Biochemist: The target is a DUF1330 domain-containing protein from Actinomycetota.

Target sequence: MGADSRIELTVRLWSTGAAERFAEYLDRLTSLLPRHRGEVARRIDSVEGGPGEPDTVLVLAFPDATAIDGFLRDPARADFEELAGQAITRSLITDGRTRVDPDEPATLHELRPDQP

Starting binder sequence: MEVTARARYVFGGRLYEATVTVREPRVVYVMVDVENNEIVFFIADADDKEVTFIIIRRNPDGSVTVTRFEGRTRDERL

Predicted structure:
């Protein structure tokens, strides 16, 4: 699938606390993705919320850097600039790539009840 | 210096433990992708210049897939 060769843009978002504005902002922002051949690969939300923790992390997938640039510089984003100011206090954008890493120092296993 | 971060989380009524080893002074947040039943360790440098997150998925056959994202934070904002 083309998803394996795509590049990813990670967006960390911190909400003002206006939940309806935040949801509306996300809808407006992500609606711009198809015209740039992008998509939301993952939406990762905060569970408990702590100091400094983003409220939502979006992983956006694009075919190339030109598509990313087109999305980031899309003049249609000016159409909801006021909404953005009402919805988020901070955003950070990170470029990168995803890979499967068999040597990754991370583990996951089920914790069974304390019984042999 | 390395430290191990641990997270325990419930997927589908079962308790799992995930661990990741990071170099200080990185910040680790434990987040979830509920739609995909994945634990996400979000790891950022203290100055947010470099970011790693590690996505741990339990496959239907019981195996685990670990996916790593690494990147650099732009000066640009949304």
């Amino acid at each position: 699938m083309g998803a394996d060769s795509r590049i990813e843009l990670t967006v960390r978002l911190w909400s003002t606390g206006a939940a309806e504005r935040f949801a509306e902002y996300l809808d407006r922002l992500t609606s711009l993705l198809p015209r740039h051949r992008g998509e939301v690969a993952r939406r990762i939300d905060s569970v408990e919320g702590g100091p400094g923790e983003p409220d939502t992390v979006l992983v956006l997938a694009f075919p190339d850097a030109t598509a990313i640039d087109g999305f980031l510089r899309d003049p249609a984003r000016a159409d909801f600039e006021e909404l953005a100011g009402q919805a988020i206090t901070r955003s950070l954008i990170t470029d990168g790539r995803t890979r499967v890493d068999p040597d990754e120092p991370a583990t996951l296993h089920e914790l069974r009840p304390d019984q042999p | 210096m390395e430290v191990t971060a641990r997270a325990r989380y419930v997927f589908g009524g079962r308790l799992y433990e995930a661990t990741v080893t990071v170099r200080e002074p990185r910040v680790v947040y434990v987040m979830v992708d509920v739609e995909n039943n994945e634990i996400v360790f979000f790891i950022a440098d203290a100055d947010d210049k470099e970011v790693t997150f590690i996505i741990i998925r339990r496959n239907p056959d019981g195996s685990v897939t670990v996916t790593r994202f690494e990147g650099r934070t732009r000066d640009e904002r949304l």

Structural biologist: All structures and binding outcomes here are computed predictions, with no measurements behind them.

Biochemist: Binder Leu15 pairs backbones with target Leu111, while binder Arg74 contacts target Leu72 and Ile93 and salt-bridges Asp95. Would Leu15Trp/Arg74Met bind more weakly than the starting parent, or more strongly?

Structural biologist: Probably neither; the predictions are roughly equal, so the parent stays. Both positions keep their backbone hydrogen bonds, to target Leu111 and Ile93. Methionine gives up the salt bridge, which suggests that charge pair is dispensable.

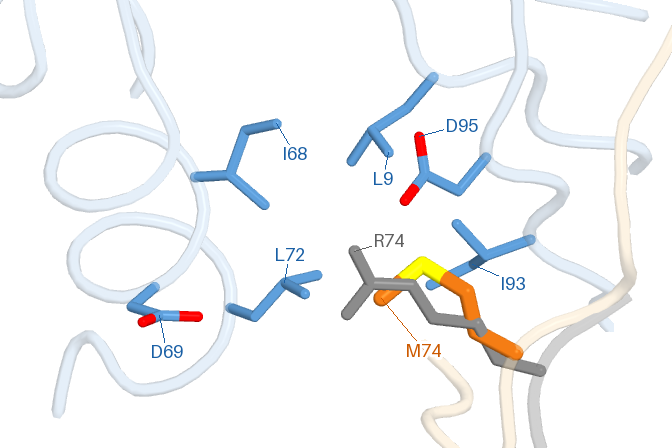
Binder Arg74Met near target Leu72, Ile93 and Asp95, with the old side chain gray, the new one orange and target residues blue. Only one of the repeated predictions is pictured each time, with dashes for its possible hydrogen bonds; the text goes by what most predictions agree on, which may be fewer bonds.

Biochemist: Binder Glu76, in a loop, only grazes target Leu72, Arg73 and Ile93. How is binding affected by Glu76Arg?

Structural biologist: Negatively, by prediction, and the swap is dropped. No reliable pose emerges, so repulsion between the new arginine and target Arg73 is only a plausible guess.

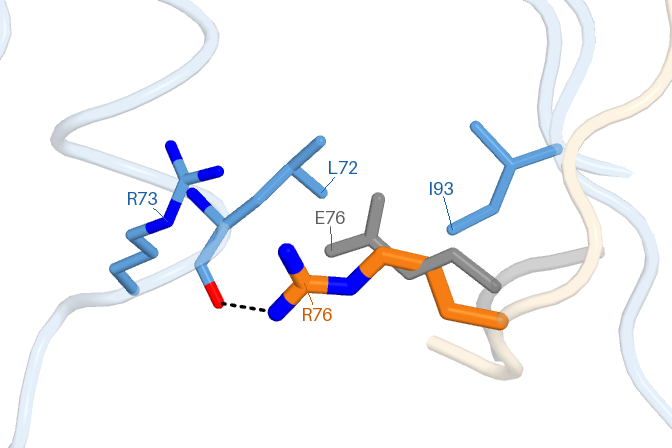
Binder Glu76Arg with target Leu72, Arg73 and Ile93.

Biochemist: Binder Tyr16 rests against target His109 and Glu110, and binder Gly71 brushes target Thr94, Asp95 and Gly96. Does Tyr16Arg/Gly71His enhance binding?

Structural biologist: No, it greatly reduces predicted binding, leaving no trustworthy pose. Removing an aromatic surface could hurt, as could crowding a strand position that had no side chain, but I cannot separate the two.

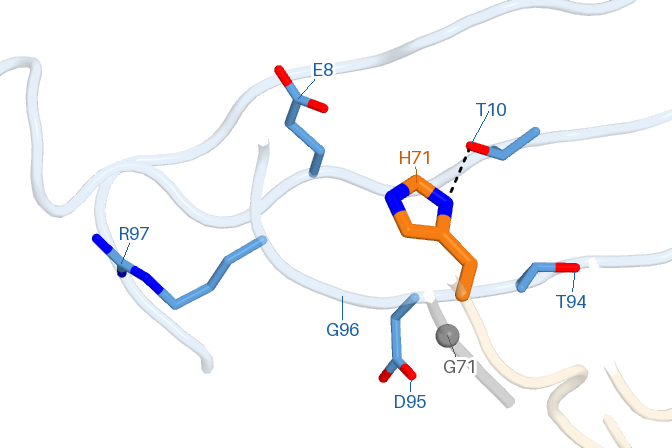
Binder Gly71His with target Thr94, Asp95 and Gly96.

Biochemist: Binder Thr21 makes a backbone hydrogen bond to target Pro105, as binder Arg74 does to target Ile93. Should I prioritize Thr21Trp/Arg74Tyr?

Structural biologist: No, deprioritize it; predicted binding falls. Two bulky rings may be hard to accommodate, though the modelled complex is too uncertain to show which matters.

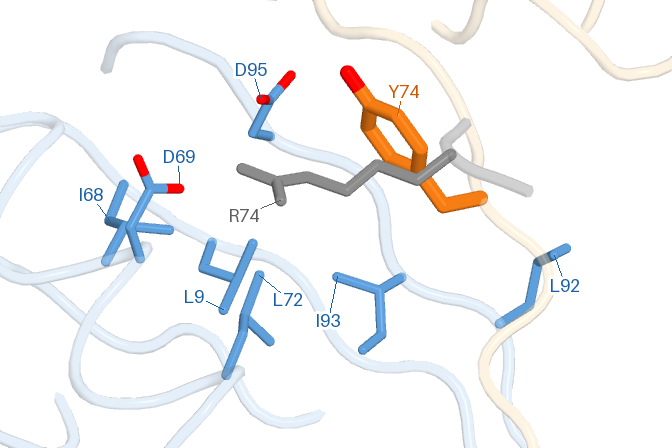
Binder Arg74Tyr with target Leu72, Leu92, Ile93 and Asp95.

Biochemist: Phe69, on the binder's sixth strand, lies over target Thr10, Thr94, Gly96 and Arg97. Would you expect Phe69Leu to destabilise the complex?

Structural biologist: No, predicted stability is about the same, and the parent stays. Leucine reaches only target Gly96 and Arg97, and binder Thr73 loses its hydrogen bond to target Thr94. A smaller hydrophobic side chain apparently suffices.

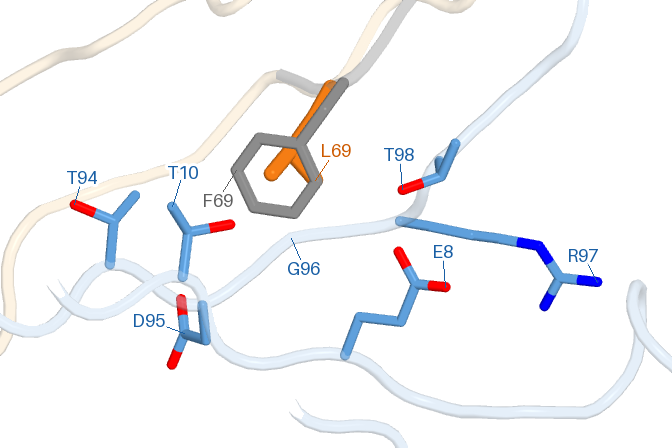
Binder Phe69Leu with target Thr10, Thr94, Gly96 and Arg97.

Biochemist: Phe53, on the binder's fifth strand, also leans on target Thr10. How does Phe53Gln stack up against the parent?

Structural biologist: Ahead of it in predicted binding, so this becomes the parent. Glutamine hydrogen-bonds to target Thr10, whose hydroxyl probably suits an amide better than a ring. Binder Arg68 also gains a salt bridge to target Asp101, although binder Asp48 loses one to target Arg90.

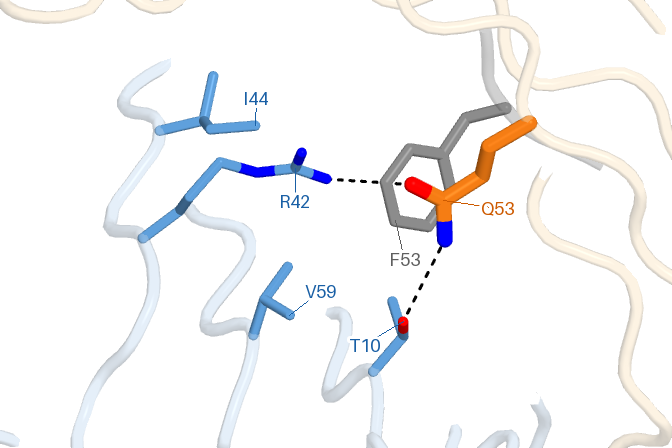
Binder Phe53Gln with target Thr10, Arg42, Ile44 and Val59.

Biochemist: Tyr9, on the binder's first strand, has no lasting target contact, and Lys would replace Thr67 on its sixth, which touches target Arg99. Would Tyr9Arg/Thr67Lys bind more weakly or more strongly?

Structural biologist: More strongly, the predictions say, and both swaps carry forward. Binder Arg9 forms a salt bridge with target Glu48, while binder Lys67 lies along target Thr98, Arg99 and Val100. Charge pairing and longer reach may both help; neither swap is tested alone.

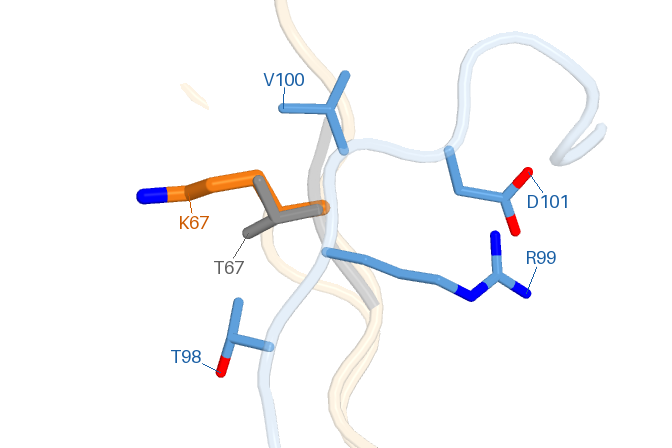
Binder Thr67Lys with target Thr98, Arg99, Val100 and Asp101.

Biochemist: In this parent, the binder's loop residue Arg74 salt-bridges target Asp69 and Asp95 and touches Leu72. What does Arg74Tyr alone do to binding?

Structural biologist: It sharply lowers predicted binding. Tyrosine keeps the backbone bond to target Ile93 but neither salt bridge, and binder Arg77 lets go of target Ser91 and Leu92. Since methionine was tolerated earlier, I suspect the rigid ring disturbs this loop, beyond any cost of losing the charge.

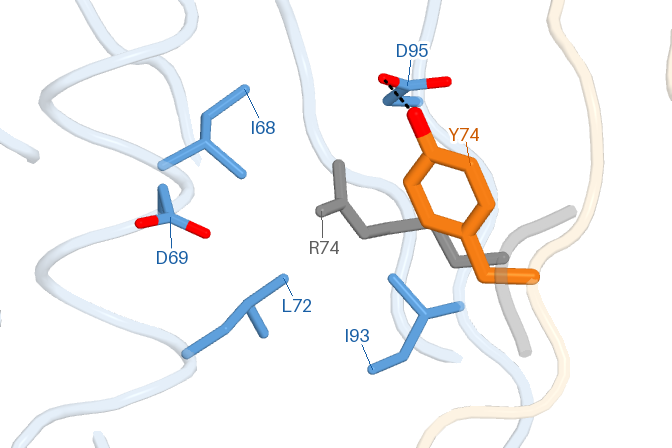
Binder Arg74Tyr with target Asp69, Leu72, Ile93 and Asp95.

Biochemist: Leu15, on the binder's second strand, sits against target Leu111 and bonds to its backbone. Does Leu15Glu enhance binding?

Structural biologist: No, predicted binding is essentially unaltered, and the swap is not kept. Glutamate preserves both interactions. With tryptophan also tolerated, this position seems to work mainly through its backbone.

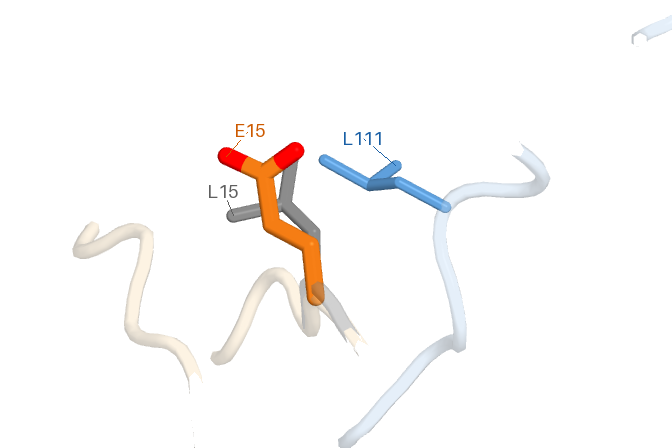
Binder Leu15Glu beside target Leu111.

Biochemist: Binder Glu24 and Asp75 sit in loops, and neither consistently touches the target. Should I prioritize Glu24Gly/Asp75Asn?

Structural biologist: Yes, predicted binding rises, making this the parent. Neither new residue engages the target. Elsewhere, binder Tyr29 trades a hydrogen bond to target Arg12 for one to the Gly52 backbone, and binder Arg9 loses its salt bridge. The contacts don't explain the gain; altered loop flexibility or reduced negative charge might.

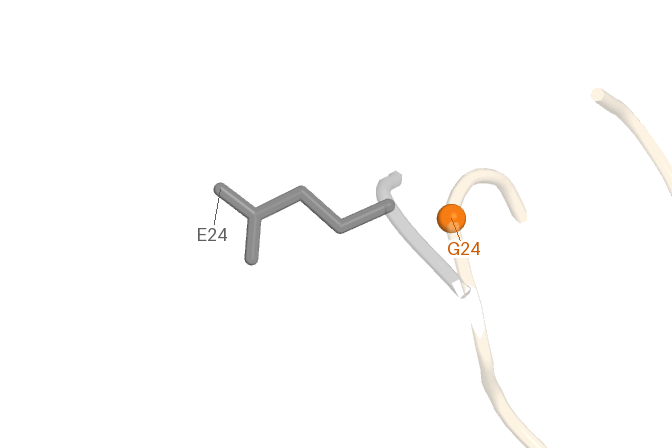
Binder Glu24Gly, with no target residue near enough to draw.

Biochemist: Binder Leu15 still meets target Leu111, and binder Phe69 covers target Thr10, Thr94, Gly96 and Arg97. Would you expect Leu15Glu/Phe69Arg to destabilise the complex?

Structural biologist: Yes, the complex is predicted to be less stable. Binder Arg69 salt-bridges target Glu8 and hydrogen-bonds to Thr98, but binder Val32 loses its backbone pairing with target Asp45. Binder Glu15 keeps its contacts and was harmless before, so the arginine is the likelier culprit.

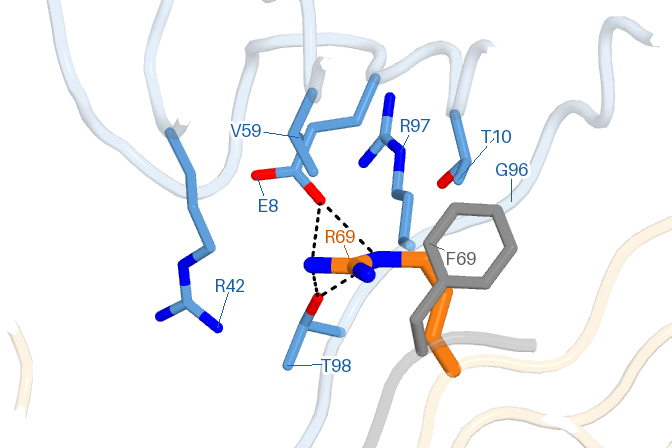
Binder Phe69Arg with target Glu8, Thr10, Val59, Gly96, Arg97 and Thr98.

Biochemist: Binder Asp33 skims target Arg42, Arg43 and Ile44, while the binder's loop residue Asp48 salt-bridges target Arg12 and Arg90. How does Asp33Trp/Asp48Tyr compare with the parent?

Structural biologist: Far behind it in predicted binding. The tryptophan settles against target Arg42 and Ile44, and the tyrosine against Arg90 and Leu92, but both salt bridges vanish. Aromatic packing seems a poor substitute for acids near these arginines, though either swap could dominate.

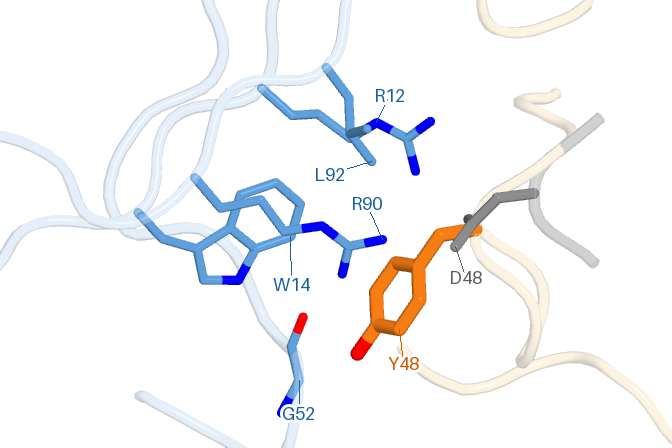
Binder Asp48Tyr with target Arg12, Gly52, Arg90 and Leu92.

Biochemist: Binder Phe69 occupies the patch around target Thr10 and Gly96, while binder Asn75 has no regular partner. Would Phe69Lys/Asn75Asp bind more weakly or more strongly?

Structural biologist: Much more weakly, by prediction. Lysine pairs with target Glu8 and hydrogen-bonds to Thr10, yet binder Val32 again loses target Asp45. A charge here may unsettle the wider interface, but Asn75Asp also reverses part of an earlier gain, so the blame is uncertain.

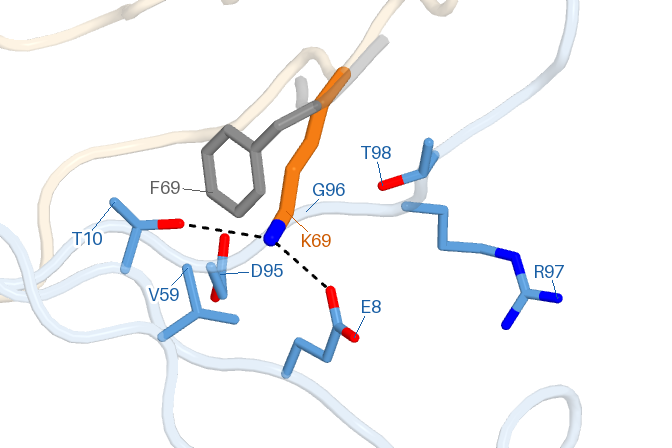
Binder Phe69Lys with target Glu8, Thr10, Gly96, Arg97 and Thr98.

Biochemist: Binder Glu17 pairs backbones with target His109 and touches Leu111; binder Val64 nestles against target Leu108. Does Glu17Gln/Val64Leu enhance binding?

Structural biologist: No, predicted binding drops steeply. The binder shifts: its Gln17 disengages, its Leu64 scarcely reaches target Leu108, and its Arg14 loses a salt bridge to target Glu110. The fit along the target's C-terminal strand appears sensitive even to this conservative pair.

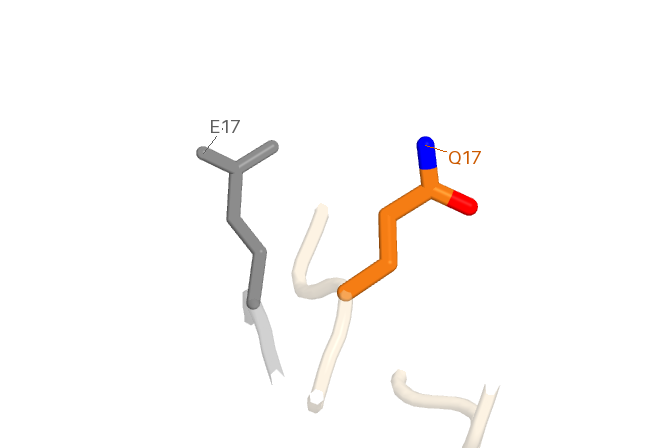
Binder Glu17Gln, with the old binder overlaid on the new pose and no target residue near enough to draw.

Biochemist: Binder Phe69 has its ring against target Thr10, Thr94, Gly96 and Arg97. Should I prioritize Phe69Glu on its own?

Structural biologist: No, predicted binding falls a long way. Glutamate exchanges that packing for contact with target Thr98 and sits near Glu8, which probably repels it. Since the positively charged variants also fared badly while leucine held level, hydrophobic character seems to be what counts.

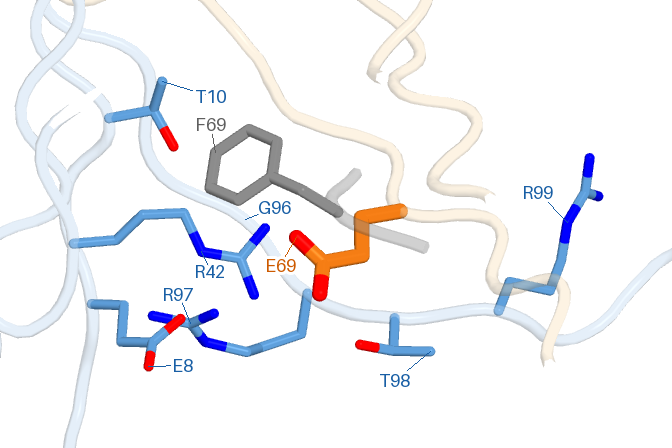
Binder Phe69Glu with target Glu8, Thr10, Gly96, Arg97 and Thr98.

Biochemist: Binder Tyr16 spans target Leu108, His109 and Glu110, and binder Arg74 holds target Ile93 and Asp95. Would you expect Tyr16Met/Arg74Tyr to destabilise the complex?

Structural biologist: Yes, the predicted destabilisation is large. Methionine keeps the same neighbours, while binder Tyr74 makes a hydrogen bond to target Asp95 in place of the salt bridge. Arg74Tyr was very damaging alone, so it could account for the loss.

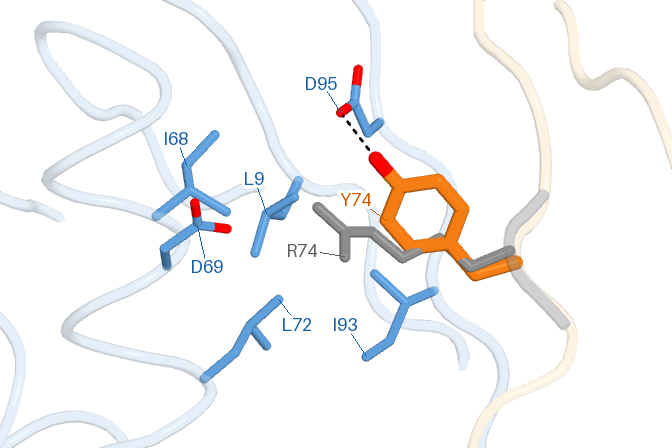
Binder Arg74Tyr with target Leu72, Ile93 and Asp95.

Biochemist: Binder Val34, in a loop, makes only glancing contact with target Arg43, whereas binder Arg74 bonds to target Ile93 and Asp95. How does Val34Gly/Arg74Glu stack up?

Structural biologist: Far behind the parent in the predictions. Neither new residue holds on to the target, and binder Leu78 loses target Leu29. Repulsion from target Asp95 plausibly pushes the glutamate's loop away, though the glycine may contribute to the loss.

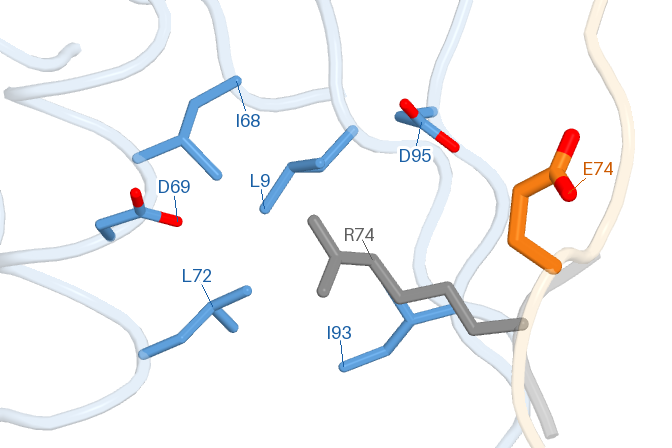
Binder Arg74Glu with target Asp69, Ile93 and Asp95.

Biochemist: On the binder's sixth strand, Val66 pairs backbones with target Asp101 and touches Glu104, while binder Thr73 hydrogen-bonds to target Arg12 and Thr94. How is binding affected by Val66Gln/Thr73Trp?

Structural biologist: Very negatively, by prediction, with no dependable pose to inspect. Both swaps remove branched residues that favor strands, and tryptophan lacks threonine's small hydroxyl group, so disrupted strand pairing is one possibility.

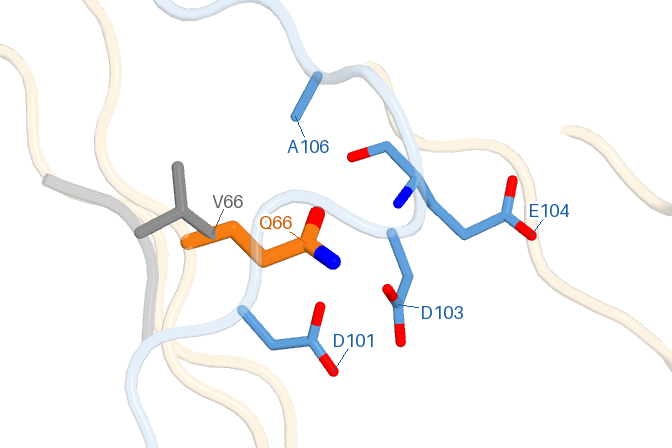
Binder Val66Gln with target Asp101, Asp103, Glu104 and Ala106.

Biochemist: Which design comes out best overall?

Structural biologist: The one carrying Tyr9Arg/Glu24Gly/Phe53Gln/Thr67Lys/Asp75Asn. Its predicted binding is far better than the starting design's, and its interface is modelled with confidence.

Final binder sequence: MEVTARARRVFGGRLYEATVTVRGPRVVYVMVDVENNEIVFFIADADDKEVTQIIIRRNPDGSVTVKRFEGRTRNERL

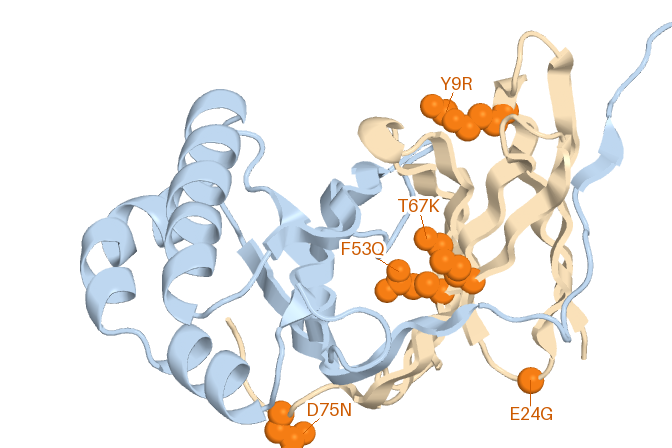
The whole final complex, with the target pale blue, the binder pale orange and side chains that differ from the start as orange spheres.

Biochemist: So what does this target want from a binder?

Structural biologist: The predictions favor extensive backbone pairing: binder positions 66 to 74 run along target Asp101 to Ile93, positions 15 to 19 along target Leu111 to Thr107, and binder Val32 meets target Asp45. Hydrophobic side chains support this, with binder Tyr16 and Val64 on target Leu108 and binder Met31 on target Ile44 and Val57.

On the binder, they also favor glutamine at 53 to hydrogen-bond with target Thr10, phenylalanine or leucine at 69, and a long, flexible arginine or methionine at 74. Binder Asp48 looks worth keeping opposite target Arg12 and Arg90, as does binder Thr73 opposite target Thr94. Binder Arg9 with Lys67, and Gly24 with Asn75, are supported only as pairs, while position 15 accepts varied side chains.

The predictions argue against either charge at binder position 69, tyrosine or glutamate at 74, and arginine at 76, and suggest caution with Glu17 and Val64. A new salt bridge is not enough to recommend a swap, especially when backbone pairing is lost elsewhere.